Client: How does a binder grip a patch of greasy helical side chains bordered by polar groups and glutamates? That is the problem at my site on phosphoenolpyruvate--glycerone phosphotransferase from the Terrabacteria group.

The target, possibly a single domain: MVGLVIVSHSEKIAEGVRDLAKQIAGEAVRIEAAGGVADHKIGTDALRIEHAIRLADTGDGAVVLLDLGSAVLSTETALEFLDDARRGRVLIADAPLVEGTMTAAICASTGASLKEVVSAAKEACNANKL

My starting 74-residue minibinder: QSLADRISSSFLKWLFRIAVKIAKRRGVDADPEEALKNFPEEERERIKEAIEKAKKGDSDAALYVLRQLMKLLQ

Predicted structure:
Amino acid sequence: MVGLVIVSHSEKIAEGVRDLAKQIAGEAVRIEAAGGVADHKIGTDALRIEHAIRLADTGDGAVVLLDLGSAVLSTETALEFLDDARRGRVLIADAPLVEGTMTAAICASTGASLKEVVSAAKEACNANKL
Amino acid sequence: QSLADRISSSFLKWLFRIAVKIAKRRGVDADPEEALKNFPEEERERIKEAIEKAKKGDSDAALYVLRQLMKLLQ
Repeated sequence: MVGLVIVSHSEKIAEGVRDLAKQIAGEAVRIEAAGGVADHKIGTDALRIEHAIRLADTGDGAVVLLDLGSAVLSTETALEFLDDARRGRVLIADAPLVEGTMTAAICASTGASLKEVVSAAKEACNANKL
Repeated sequence: QSLADRISSSFLKWLFRIAVKIAKRRGVDADPEEALKNFPEEERERIKEAIEKAKKGDSDAALYVLRQLMKLLQ
């Protein structure tokens, strides 16, 4: 089953989005948070992201969701720490954080492939709030 | 008229429509009442009761039905 990694510059934002997605999708989907840096400070930490990826990917890959585009570099750095096989099954979704995570969690819980989960997350950008 | 159209919570309605869209892409009937016979027999009565409660605006029942649909699609 495809796992999810929630990256945010805020530890609490990443954990809150993870917790909401777990309540919706149930326990079948591995959803891991990687937010903030040491001492509860604002930022992104490539080692936290790498650790979350290793927990989320049980063999079918993982999708990474980001709060802001500035998290891409830390995420790409985390991917460099992975072996080639795991790196090849980890994808970053270009999606709004909350809507993309909820859509990805539902999609992953249905047993969807890595590509299907990423596509579903990306489509959440079409969900207007107004 | 689908179950999603009867759900009062706009958040739960949105979530349910995501699952329905996935079901349609797989050629699965997304209406839980039509899909009821595809569930394990021991769970059918509980799911049927939850569908009826969800139609009456029970948000916890709607979330339960959503999770059962996601399991069916696995």

Consultant: It has to cover the nonpolar surface while satisfying the polar rim, here using its first and fourth helices. Every structure and binding outcome we discuss comes from computation, not experiment. Each round compares swaps in the binder with the reference, the best design so far.

Client: The binder's Leu63, in helix 4, only grazes target Gln23 and Ile24. Would p.Leu63Ser make a stronger or a weaker candidate?

Consultant: Much weaker, the prediction suggests. No reliable binding arrangement emerges, so leucine may matter more than its light contact implies.

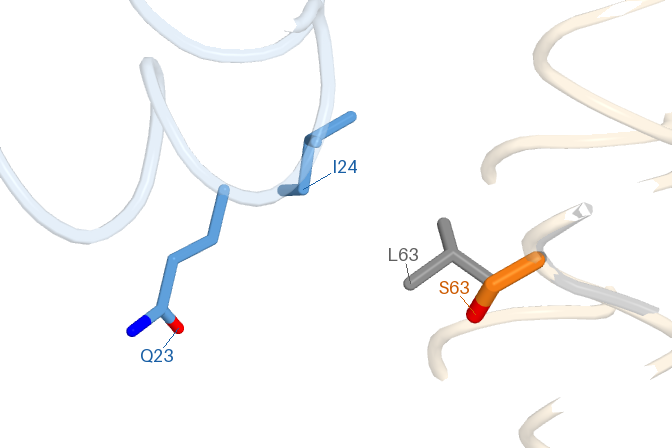
The p.Leu63Ser swap is overlaid on the reference pose, with the old side chain gray, the new one orange, and target Gln23 and Ile24 blue. These views use one predicted model apiece and draw its polar contacts as dashes; the text follows the consensus of the predictions, so the two can differ.

Client: Met70 in helix 4 rests against target Ile106, Ser109 and Thr110, and the binder's terminal Gln74 hydrogen-bonds to the backbone of the latter two. Can I order p.Met70Ala with p.Gln74Asp without losing binding?

Consultant: No, predicted binding drops sharply, and the binder's placement becomes uncertain. Lost nonpolar bulk, added negative charge or both could be responsible.

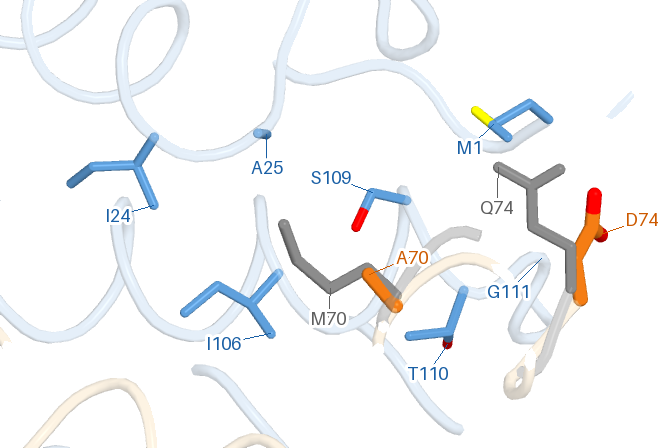
Here p.Met70Ala and p.Gln74Asp are overlaid on the reference pose near target Ile106, Ser109 and Thr110.

Client: Back at Leu63, beside target Gln23 and Ile24, is p.Leu63Ala enhancing, neutral or detrimental?

Consultant: Strongly detrimental in the prediction, again without a dependable pose. Alanine favors helices, so the missing leucine bulk is a likelier cause than poor helix propensity.

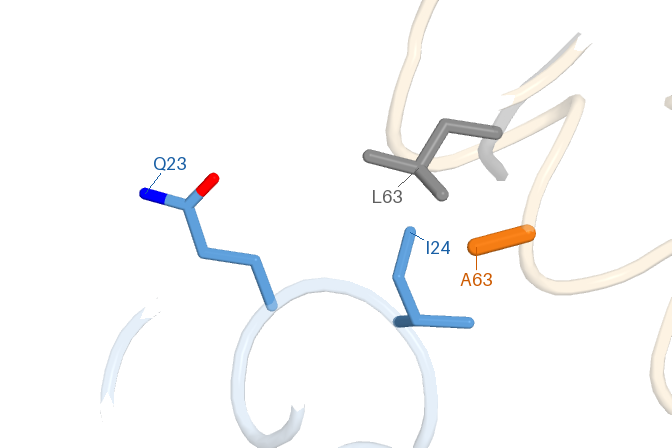
The p.Leu63Ala swap appears beside target Gln23 and Ile24.

Client: Gln74 leans on target Thr110 besides making those backbone hydrogen bonds. How does p.Gln74Arg affect affinity?

Consultant: Predicted affinity increases, and this becomes the reference. Arginine keeps the bond to target Ser109 and the packing against Thr110, gives up the backbone bond to Thr110, and reaches target Met1. Its longer chain probably helps by covering more of the rim.

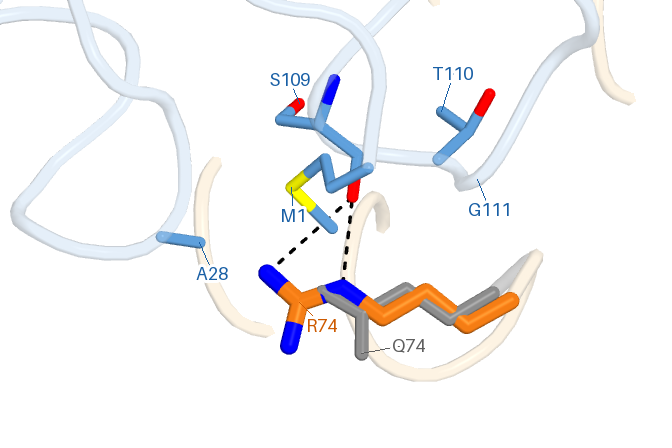
The p.Gln74Arg swap is shown with target Met1, Ser109 and Thr110.

Client: In this reference, Leu63 sits against target Ile24. Would p.Leu63Tyr raise or lower binding?

Consultant: Lower it greatly, as modelled. Tyrosine still meets Ile24, but the binder's Met70 loses target Ser109 and its Arg74 loses target Met1. The ring may nudge helix 4 out of position.

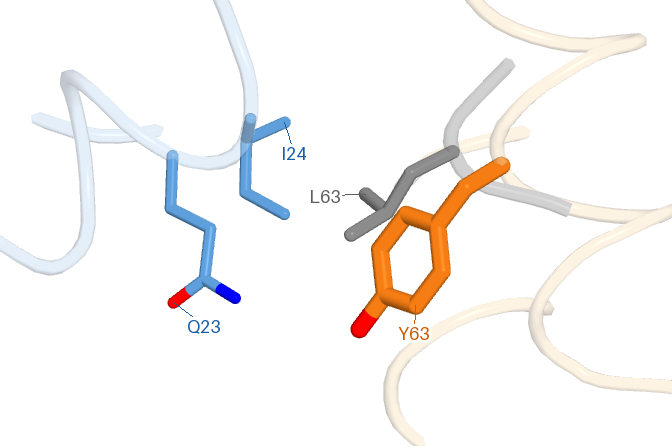
The p.Leu63Tyr swap is drawn beside target Gln23 and Ile24.

Client: Leu63 contacts target Ile24, while Met70 spans target Ala25, Ile106, Ser109 and Thr110. Does p.Leu63Arg with p.Met70Ile retain less affinity?

Consultant: Yes, far less is predicted. Arg63 merely brushes target Gln23, and Ile70 keeps only Ile106 and Ser109. Despite new packing elsewhere, a charge beside a greasy patch and a shorter, branched side chain could each be costly.

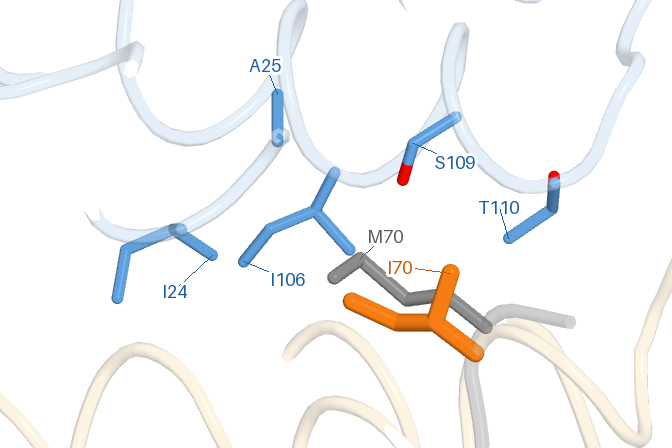
The p.Met70Ile swap appears with target Ala25, Ile106, Ser109 and Thr110.

Client: Leu15, in helix 1, bridges target Ile24 and Ile106. Is p.Leu15Phe a stronger or a weaker candidate?

Consultant: Far weaker, by prediction, with no trustworthy docked position. The rigid ring may fit poorly among this reference's side chains, though no contacts are available to confirm that.

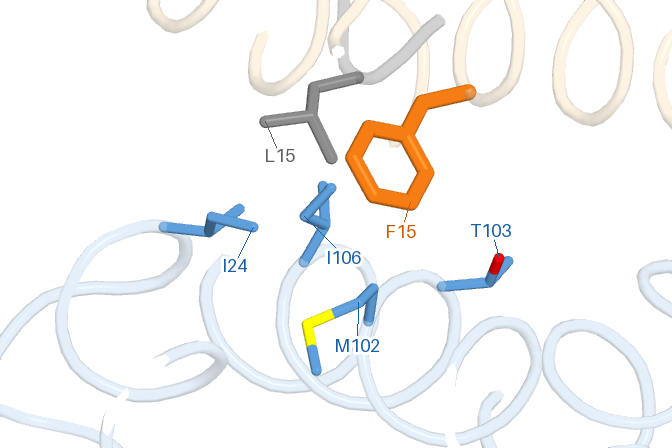
The p.Leu15Phe swap is shown among target Ile24, Met102, Thr103 and Ile106.

Client: Leu73, at the end of helix 4, touches target Thr110. Can I safely order p.Leu73Ile?

Consultant: Yes, binding is expected to hold about steady. Isoleucine makes the same contact, so either aliphatic shape seems to serve. The reference keeps leucine.

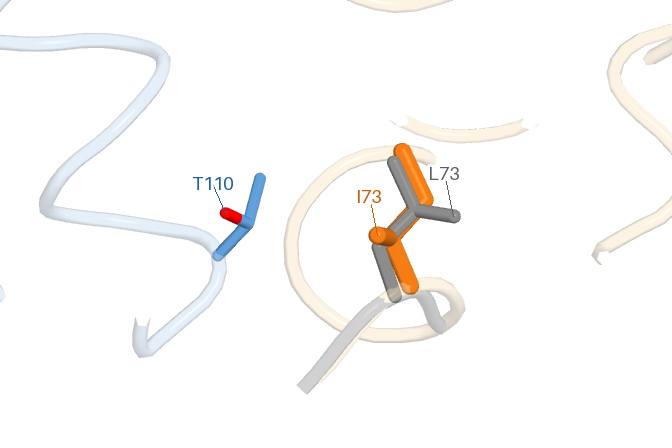
The p.Leu73Ile swap is drawn beside target Thr110.

Client: Ile18, in helix 1, lies against target Thr103 and Ile106. How would you classify p.Ile18Thr?

Consultant: Detrimental in the prediction, though less severely than the earlier losses. Threonine keeps both partners, but being smaller and polar, it probably buries them less effectively.

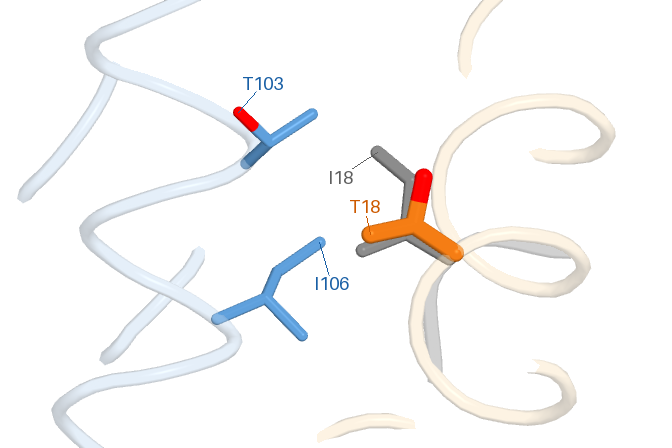
The p.Ile18Thr swap appears with target Thr103 and Ile106.

Client: Arg26, in helix 1, hydrogen-bonds to the side chain and backbone of target Thr110, part of the patch Met70 covers. What is the effect of p.Arg26Glu with p.Met70Leu?

Consultant: Computed affinity decreases steeply. Glu26 loses those bonds and sits near target Glu116, while Leu70 retains only target Ile106. Charge repulsion and reduced packing are both plausible causes.

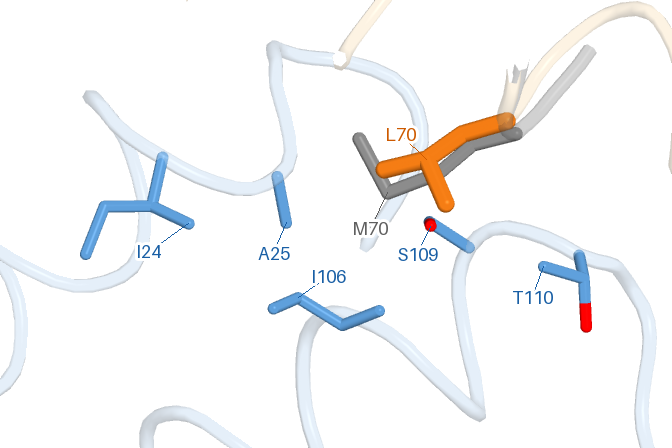
The p.Met70Leu swap is shown with target Ala25, Ile106, Ser109 and Thr110.

Client: Arg67, in helix 4, bonds to the backbone of target Gln23, and Arg74 engages target Met1, Ser109 and Thr110. Would p.Arg67Ile with p.Arg74Glu raise or lower binding?

Consultant: It is expected to fall a long way, and no convincing complex emerges. Neither new side chain can donate a hydrogen bond to a backbone carbonyl, which may explain it.

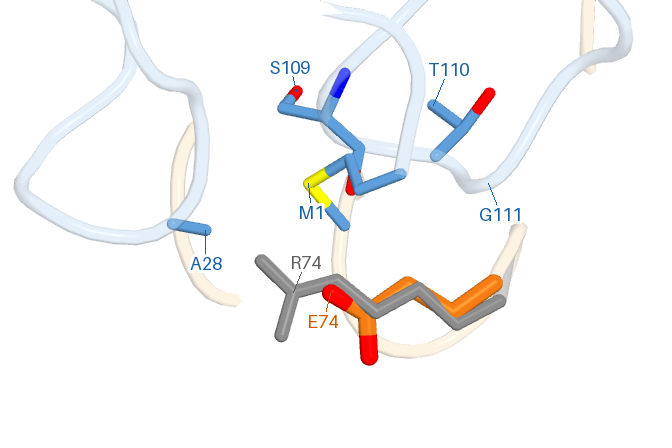
The p.Arg74Glu swap is overlaid on the reference pose near target Met1, Ser109 and Thr110.

Client: In helix 1, Phe11 rests on target Leu20, and Leu15 on target Ile24 and Ile106. Does p.Phe11Tyr with p.Leu15Ile retain less affinity?

Consultant: Yes, much less, as computed. Yet both keep their partners and add target Met102, and Tyr11 also reaches Ile24. The contacts don't explain this loss.

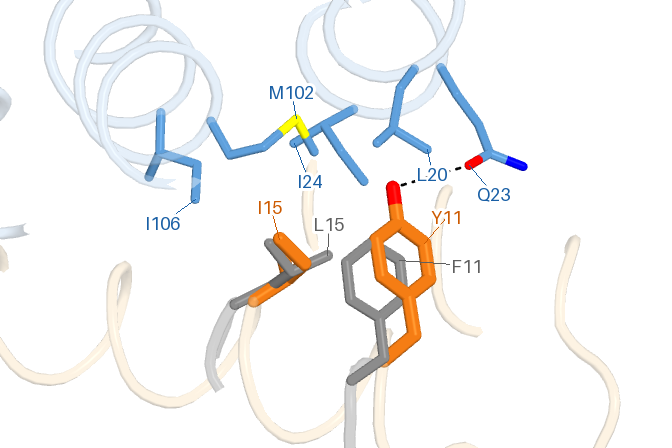
Here p.Phe11Tyr and p.Leu15Ile appear with target Leu20, Ile24, Met102 and Ile106.

Client: With Phe11 on target Leu20 and Leu73 on target Thr110, would p.Phe11Ile plus p.Leu73Gln be stronger or weaker?

Consultant: Much weaker, the modelling suggests. Ile11 only skims target Leu20 and Ile24, and Gln73 finds no lasting partner. The binder shifts, drawing its Ile18 and Ile22 off target Ile106, perhaps because nonpolar support at the edges has thinned.

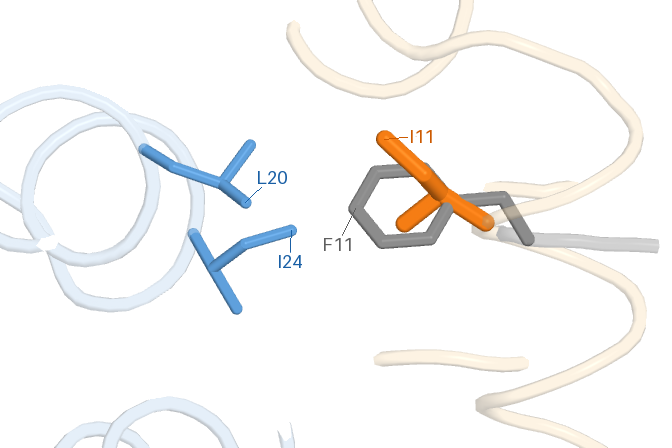
The p.Phe11Ile swap is drawn beside target Leu20 and Ile24.

Client: Phe11 touches target Leu20, while its neighbor Leu12 has no consistent target contact. Can I order p.Phe11Tyr with p.Leu12Phe without losing binding?

Consultant: Yes, predicted binding improves, and both swaps enter the reference. The rings touch the target only lightly, but binder Leu15, Leu63 and Leu66 gain packing against target Met102, Gln23 and Ile24, respectively. The pair may help the helices settle, though neither swap can take sole credit.

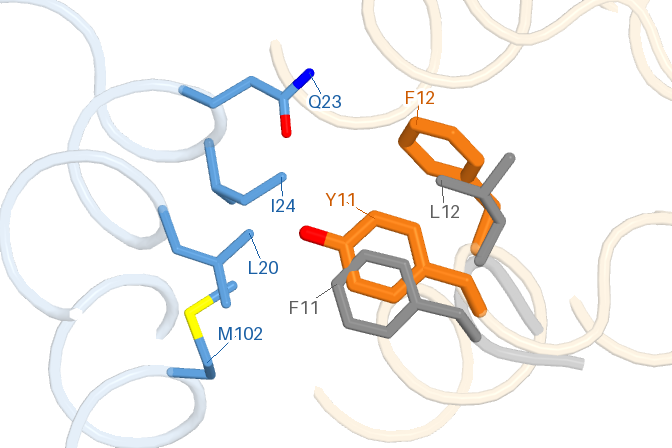
Here p.Phe11Tyr and p.Leu12Phe are shown with target Leu20, Gln23, Ile24 and Met102.

Client: Leu66, in helix 4, now meets target Ile24. Is p.Leu66Val enhancing, neutral or detrimental?

Consultant: Severely detrimental, by prediction. Valine still reaches Ile24, but contacts rearrange elsewhere, and binder Lys21 loses its salt bridge to target Glu123. The shorter side chain may change how the whole binder sits.

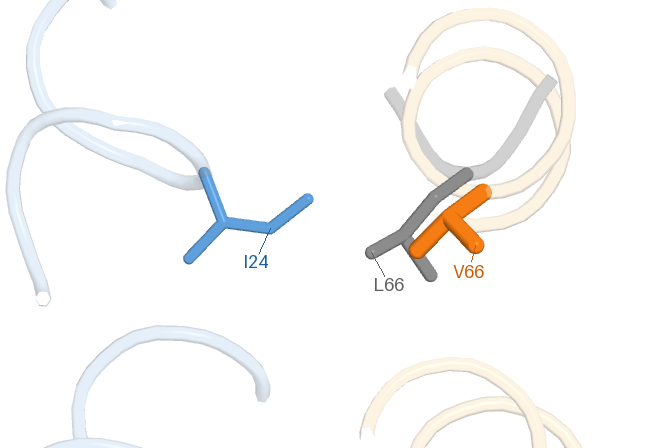
The p.Leu66Val swap appears beside target Ile24.

Client: The binder's Arg6 lies in a loop with no stable target contact, and Leu15 now touches target Ile24, Met102 and Ile106. How do you evaluate p.Arg6Val with p.Leu15Tyr?

Consultant: Modelled affinity increases, and both are carried forward. Tyr15 keeps the same partners, and binder Tyr11 gains a hydrogen bond to target Gln23. Since phenylalanine fared badly at position 15, ring size alone is an unlikely explanation. The hydroxyl, the changed neighbors or Val6 could each matter.

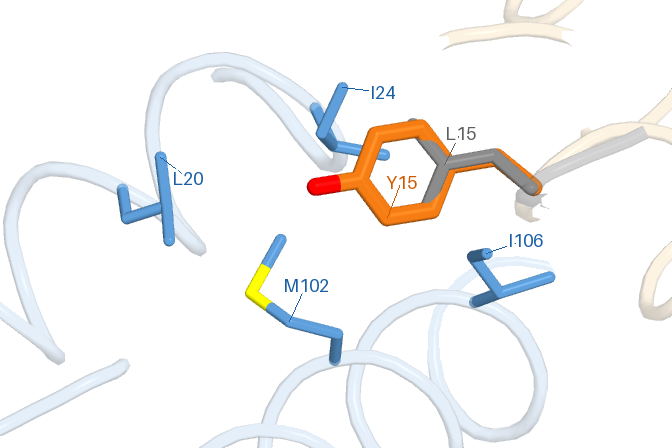
The p.Leu15Tyr swap is shown among target Leu20, Ile24, Met102 and Ile106.

Client: Lys21 and Arg25, in helix 1, both form salt bridges with target Glu123. Would p.Lys21Met with p.Arg25Gly raise or lower binding?

Consultant: Lower it drastically, in the prediction, leaving no credible pose. Both positive charges vanish and glycine may loosen the helix, but those effects can't be separated here.

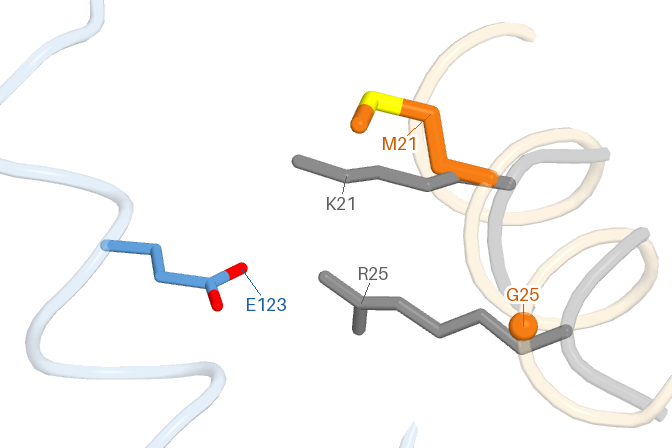
Here p.Lys21Met and p.Arg25Gly are overlaid on the reference pose near target Glu123.

Client: Which design comes out best overall?

Consultant: The one carrying p.Arg6Val, p.Phe11Tyr, p.Leu12Phe, p.Leu15Tyr and p.Gln74Arg. It is predicted to bind far better than the start, with a confidently modelled interface.

Its sequence: QSLADVISSSYFKWYFRIAVKIAKRRGVDADPEEALKNFPEEERERIKEAIEKAKKGDSDAALYVLRQLMKLLR

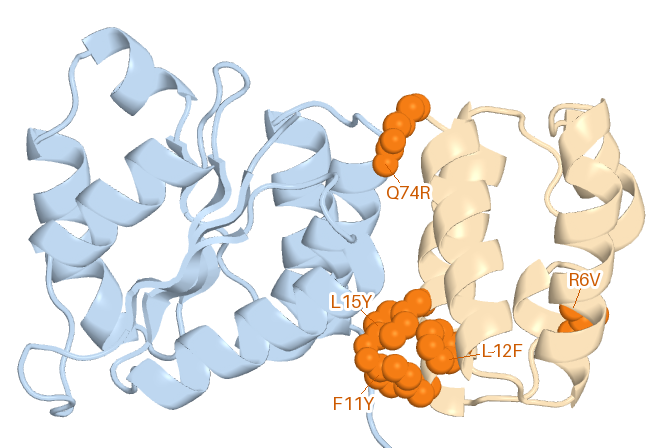
The whole complex shows the target in pale blue and the binder in pale orange, with side chains changed from the start as orange spheres.

Client: So what does this target want from a binder?

Consultant: The predictions favor a closely fitted, largely nonpolar center. Binder Trp14, Tyr15, Ile18 and Ile22 cover the target helix bearing Met102, Ile106 and Cys107, though positions 14 and 22 are untested. Leucines at 63 and 66 suit target Ile24, and flexible Met70 spans target Ile106, Ser109 and Thr110. Binder position 73 accepts leucine or isoleucine, while the new aromatics at 11, 12 and 15 are supported only in combination.

At the rim, they favor positive charges and hydrogen-bond donors: Lys21 and Arg25 facing target Glu123, and arginines at 26, 67 and 74 reaching the target's backbone. Of those, only Arg74 has support from a single swap. They argue against shrinking the central side chains, making them polar, putting tyrosine at 63, or placing acids at 26 or 74, although those acids appear only in paired swaps.